# Fitting a minibinder to an aromatic, acidic surface

How does a small protein grip a surface where aromatic rings lie among acidic loops? It has to cover the rings, satisfy exposed backbone groups and accommodate the nearby charges. This is the problem posed by a cell wall binding repeat-containing protein from the Bacillus cereus group.

Target sequence: MYIGGLQLRDKAYYFGYDVVMHTDWLFVPDDNYSFKTYYFGDDGVMKTGWQEIDGTKFYFGSDGVKHKDRWSLINGTWQHFDKYGTWSPPEKGAKWVVENNKRYYIKSNGAKHTGWLALGYTTFYFGSDGEMLTGLLQLEGKTYYFVENGEMHIGGLQLGDKTYYFNYDGVAKDI

Starting binder: QPPFRDFESVTQEEIDRLIQYVIRIQFKKKRPTFSILFAKDGKNYILTVIIDRLGPGEYRITKRARELQ

All structures and effects on binding here are computed predictions, not laboratory measurements. Each variant is made from the incumbent, the best design so far, and compared with it. Mutations are always in the binder, and target residues are identified as such.

## 1. What does I25R do in the helix?

Prediction: I25R makes binding far less likely, by the model. Isoleucine rests against target W25, whereas the arginine variant cannot be placed reliably. A charge probably suits this aromatic patch poorly, and I25 stays.

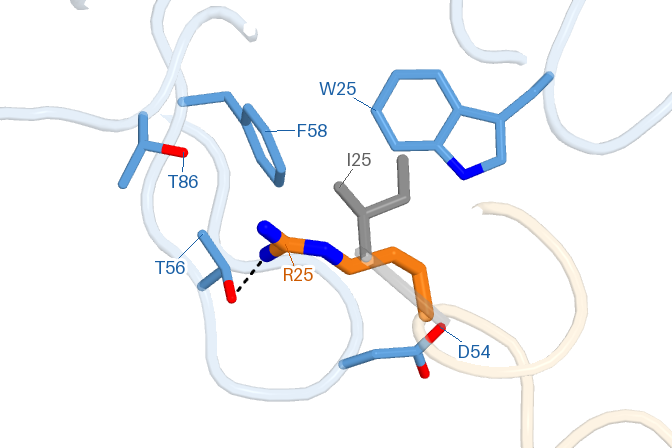
I25R, with the old side chain gray, the new one orange, and target residues including W25 and F58 blue. These views use one predicted model apiece and draw its polar contacts as dashes; the text follows the consensus of the predictions, so the two can differ.

## 2. What follows from reversing a charge with E8R?

Prediction: With E8R, predicted affinity rises sharply. The loop glutamate touches target P29 and D30 but sits near the like charge of target D31. Arginine keeps target P29, reaches Y33 and hydrogen-bonds to the backbone of D30 and S34. Both the bonds and the relief of repulsion plausibly help. This variant becomes the incumbent.

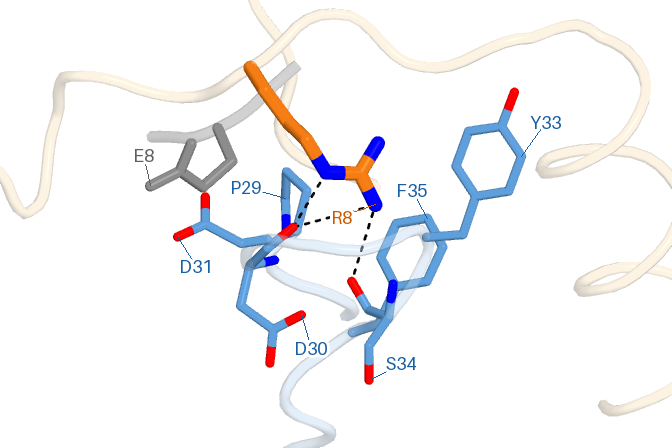
E8R beside target P29, D30, D31 and S34.

## 3. How do K28H and S35I fare together?

Prediction: The pair is predicted to impair binding severely and is dropped. Histidine still touches target D54, but the loop's backbone hydrogen bond to it disappears. In the first strand, isoleucine gains contact with target H22 and L26 while losing serine's backbone pairing with target W25. Either loss could matter.

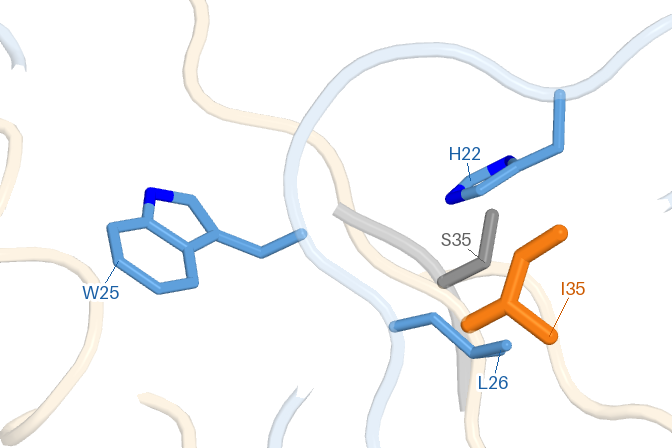
S35I near target H22, W25 and L26.

## 4. What happens with L18W and L37M?

Prediction: This variant is predicted to bind far worse, so both leucines stay. Helix residue L18 lies against target F27 and F35, while strand residue L37 meets target L26 and V28 and pairs with the backbone of F27. The replacements may fit badly, but no dependable structure emerges, and neither can be singled out.

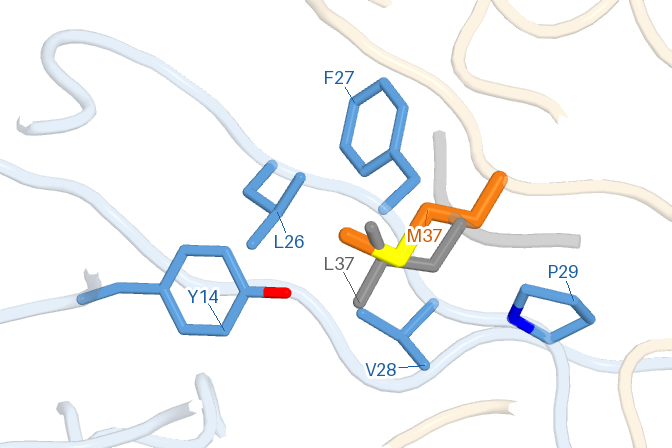
L37M with target L26, F27 and V28.

## 5. How does a ring introduced by Q26Y behave?

Prediction: The modelled interaction gets weaker with Q26Y. The loop glutamine leans on target W25. Tyrosine keeps that contact, hydrogen-bonds to target D24 and W25, and touches I53 and D54. These added contacts do not explain the decline, and glutamine is retained.

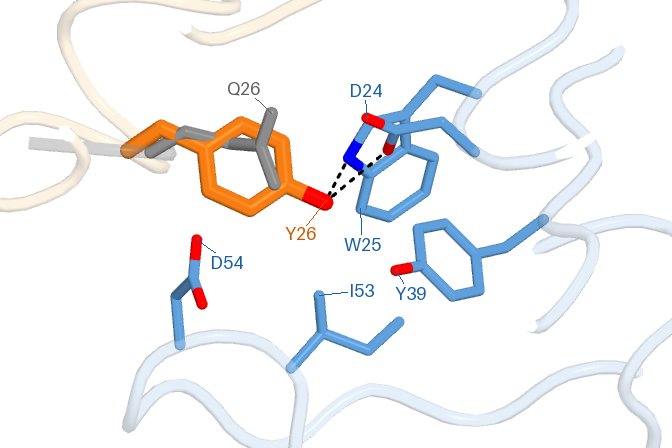
Q26Y among target D24, W25, I53 and D54.

## 6. What comes of the loop mutations K29G and L68H?

Prediction: Predicted affinity falls steeply, and neither mutation is kept. K29 forms a salt bridge with target D24 and a backbone hydrogen bond to D54, while L68 only grazes target Y14 and Y17. The variant's placement is uncertain. Glycine cannot make the bridge and may loosen the loop, though histidine could also contribute.

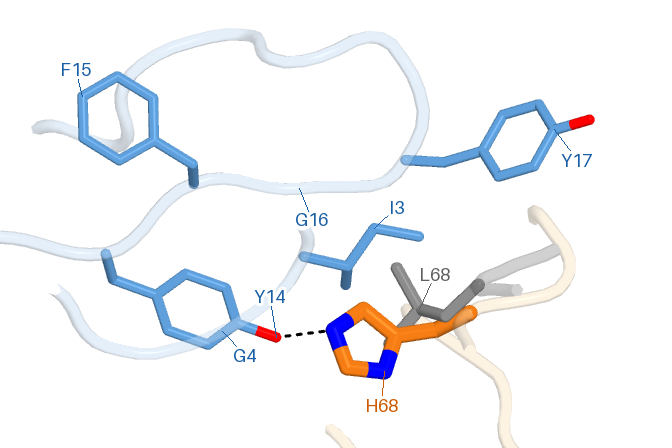
L68H near target I3, Y14 and Y17.

## 7. What does L18F do on its own?

Prediction: L18F is predicted to impair binding greatly, so leucine remains. Phenylalanine meets the same target rings, F27 and F35, and binder R24 and I36 even gain contacts. The contacts leave the loss unexplained, though a rigid ring may fit here less comfortably.

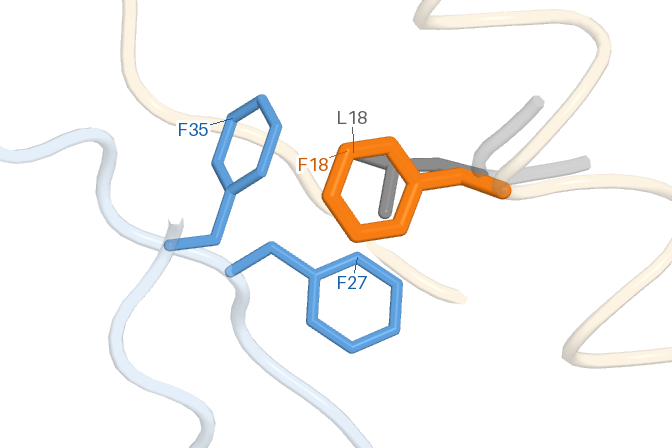
L18F against target F27 and F35.

## 8. What if E14M removes a helix charge?

Prediction: E14M leaves predicted affinity about level and is not adopted. Glutamate touches target Y33 and F35, and methionine only F35. As the binder shifts, its F4 gains target V28 and its R8 loses a hydrogen bond to target S34, changes that may offset each other.

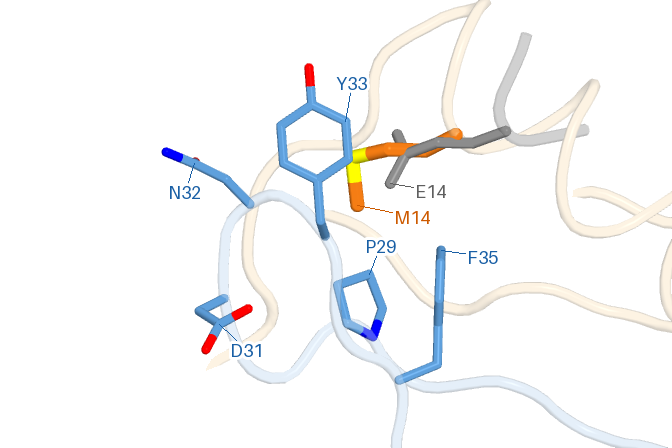
E14M beside target Y33 and F35.

## 9. How does the pairing of P2I and R17D turn out?

Prediction: The pair is predicted to improve binding and joins the incumbent. Near the N-terminus, proline has no lasting contact, whereas isoleucine nestles against target L26, Y38 and F40. In the helix, arginine merely brushes target Y33 and aspartate finds no partner. Binder R8 also trades the backbone of target D30 for that of D31, and binder E14 bonds to the backbone of target Y33. The new hydrophobic packing is a plausible cause, but neither mutation is tested alone.

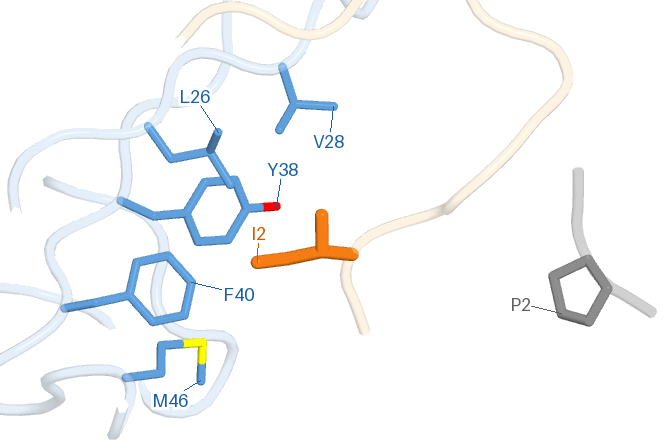
P2I near target L26, Y38 and F40, with the old binder laid onto the new pose.

## 10. What is the effect of K63I in the third strand?

Prediction: K63I is predicted to bind worse and is set aside. Neither side chain holds on to the target. The binder shifts, rearranging its R8 contacts and losing the bond from E14 to target Y33, so any effect seems indirect.

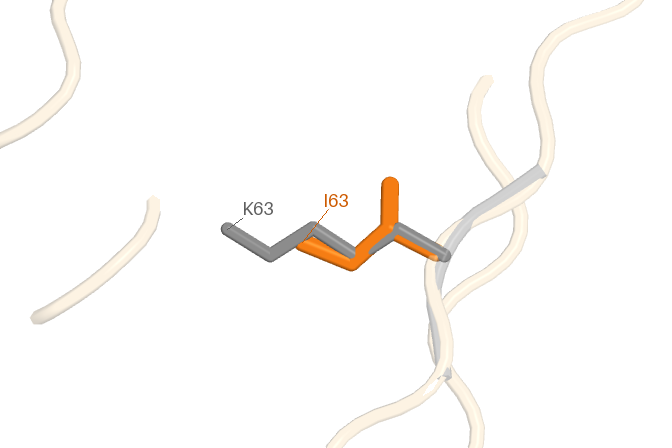
K63I, with the old binder overlaid and no target residue close enough to draw.

## 11. What do the strand mutations T48R and T62L bring?

Prediction: The modelled interaction is about as strong as before, and the incumbent stands. Neither threonine engages the target, nor does the new leucine. Arginine adds hydrogen bonds to target H22 and T23 and a salt bridge with D24, which perhaps only repay the cost of displacing water.

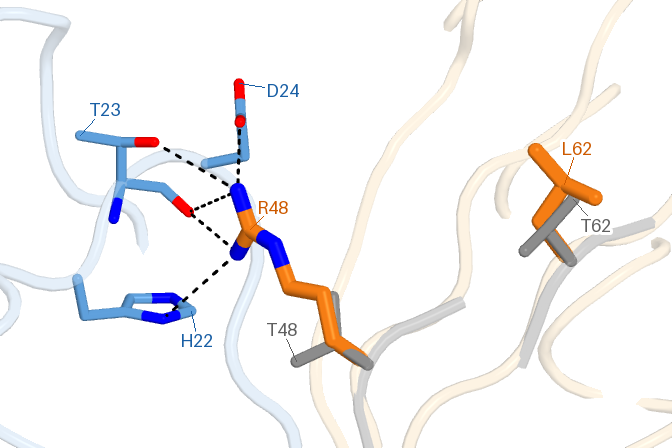
T48R and T62L with target H22, T23 and D24, the old binder superimposed.

## 12. What happens when K28G removes a side chain?

Prediction: Predicted affinity falls with K28G, so lysine stays. The loop's backbone hydrogen bond to target D54 is lost. Glycine has the atoms to make that bond, which suggests that its flexibility lets the loop stray.

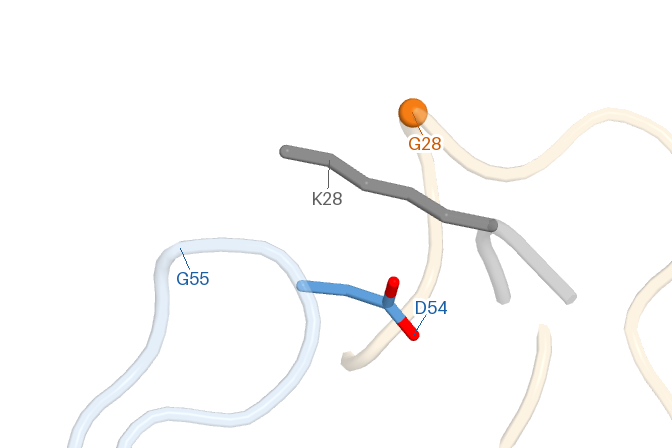
K28G beside target D54 and G55.

## 13. How does R60V compare?

Prediction: R60V is predicted to bind about equally well and is not carried forward. Neither arginine nor valine makes sustained contact with the target from this third-strand position.

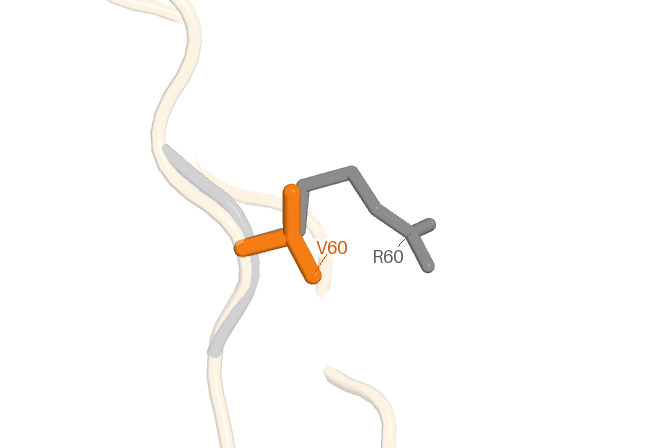
R60V, with the old binder overlaid and no target residue in drawing range.

## 14. What results when E58Q accompanies K63I?

Prediction: The combination is less likely to bind, by the model, and is discarded. Both strand positions lack steady target contacts before and after. Binder R8 and E14 again lose their bonds to target D31 and Y33. The outcome resembles K63I alone, with no sign that E58Q compensates.

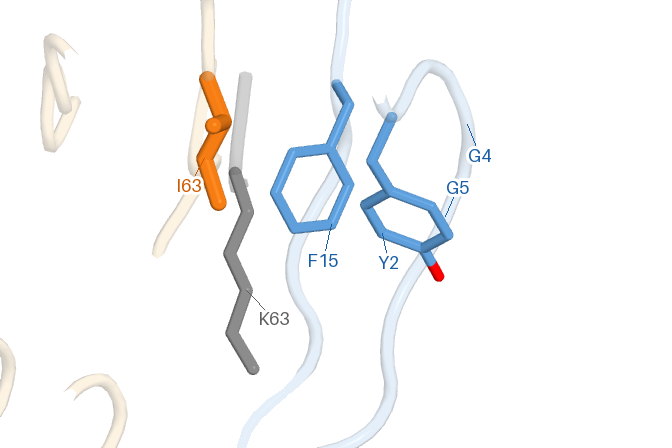
K63I with target Y2, G4, G5 and F15.

## 15. What about a neutral, polar residue through R60Q?

Prediction: Predicted affinity holds steady with R60Q, and arginine is retained. The position still has no target partner. Binder R8 and E14 rearrange much as in the K63I variants, so that rearrangement alone is unlikely to explain their decline.

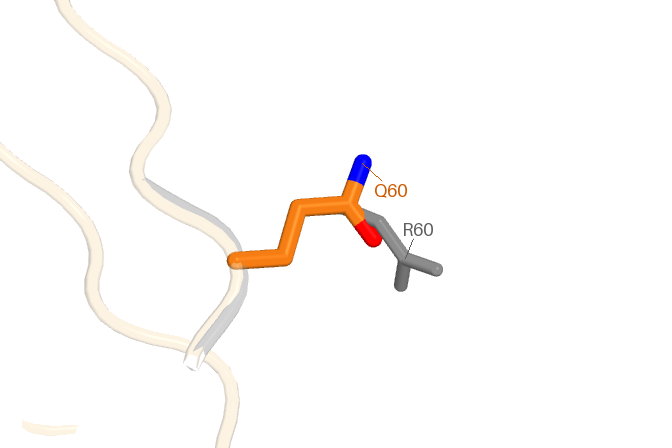
R60Q, with the old binder superimposed and no target residue near enough to show.

## 16. Where do S35L and R64N lead?

Prediction: The modelled interaction weakens, and the pair is left behind. Leucine preserves serine's backbone pairing with target W25 and F27 and adds contact with H22 and L26. Binder position 64 has no regular partner either way. The binder shifts, possibly to accommodate leucine, but the two effects cannot be separated.

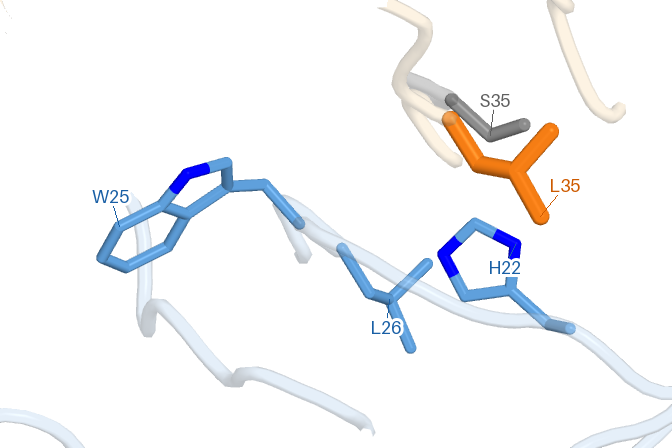
S35L near target H22, W25 and L26, with the old binder overlaid.

## 17. What does Y21E change along the helix?

Prediction: Y21E is predicted to bind better and becomes the incumbent. Tyrosine lies against target F27 and Y84, hydrogen-bonding to K66 and the Y84 backbone. Glutamate still touches target Y84 and forms a salt bridge with K66. That charge pairing apparently outweighs the lost contacts.

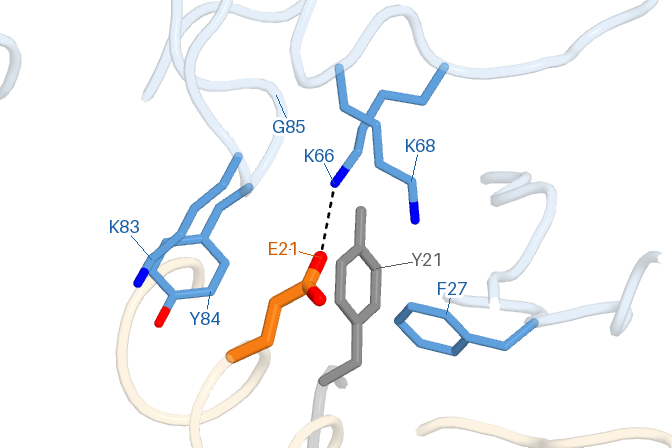
Y21E with target F27, K66 and Y84.

## What does this target want from a binder?

The best design overall carries P2I, E8R, R17D and Y21E. It is predicted to bind far better than the start, with a confidently modelled interface.

Final binder: QIPFRDFRSVTQEEIDDLIQEVIRIQFKKKRPTFSILFAKDGKNYILTVIIDRLGPGEYRITKRARELQ

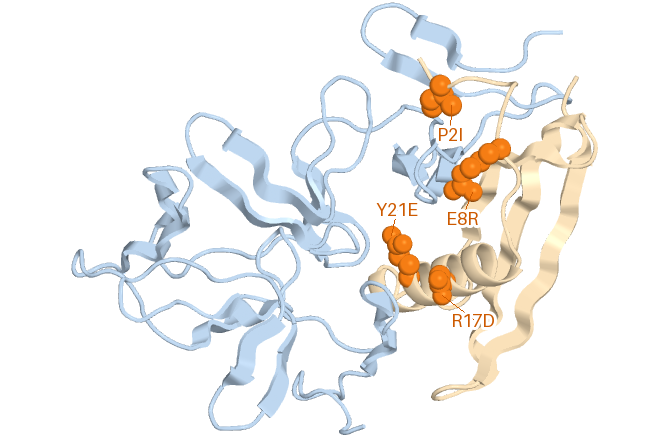
The final complex, with the target pale blue, the binder pale orange and side chains that differ from the start as orange spheres.

The predictions favor aliphatic side chains over the target's aromatic rings. Binder L18, V22 and I25, joined by F34, cover target W25, F27, F35 and F58. Alongside them, binder S35 and L37 pair with the backbone of a target strand. Binder I2, introduced together with D17, extends the hydrophobic cover to target Y38 and F40.

Around this core, the model favors complementary charges: arginine at binder position 8 by the acidic loop, and glutamate at 21 facing target K66. The best design also retains K29 opposite target D24, and K28 with its backbone bond to target D54.

The predictions argue against arginine at binder position 25, aromatic rings at 18, tyrosine at 26, glycine at 28 and isoleucine at 63. Larger hydrophobic residues at 35 are suspect too, although they appear only in paired mutations. Extra contacts alone do not reliably raise predicted affinity, and matching shape and charge appears to count for more.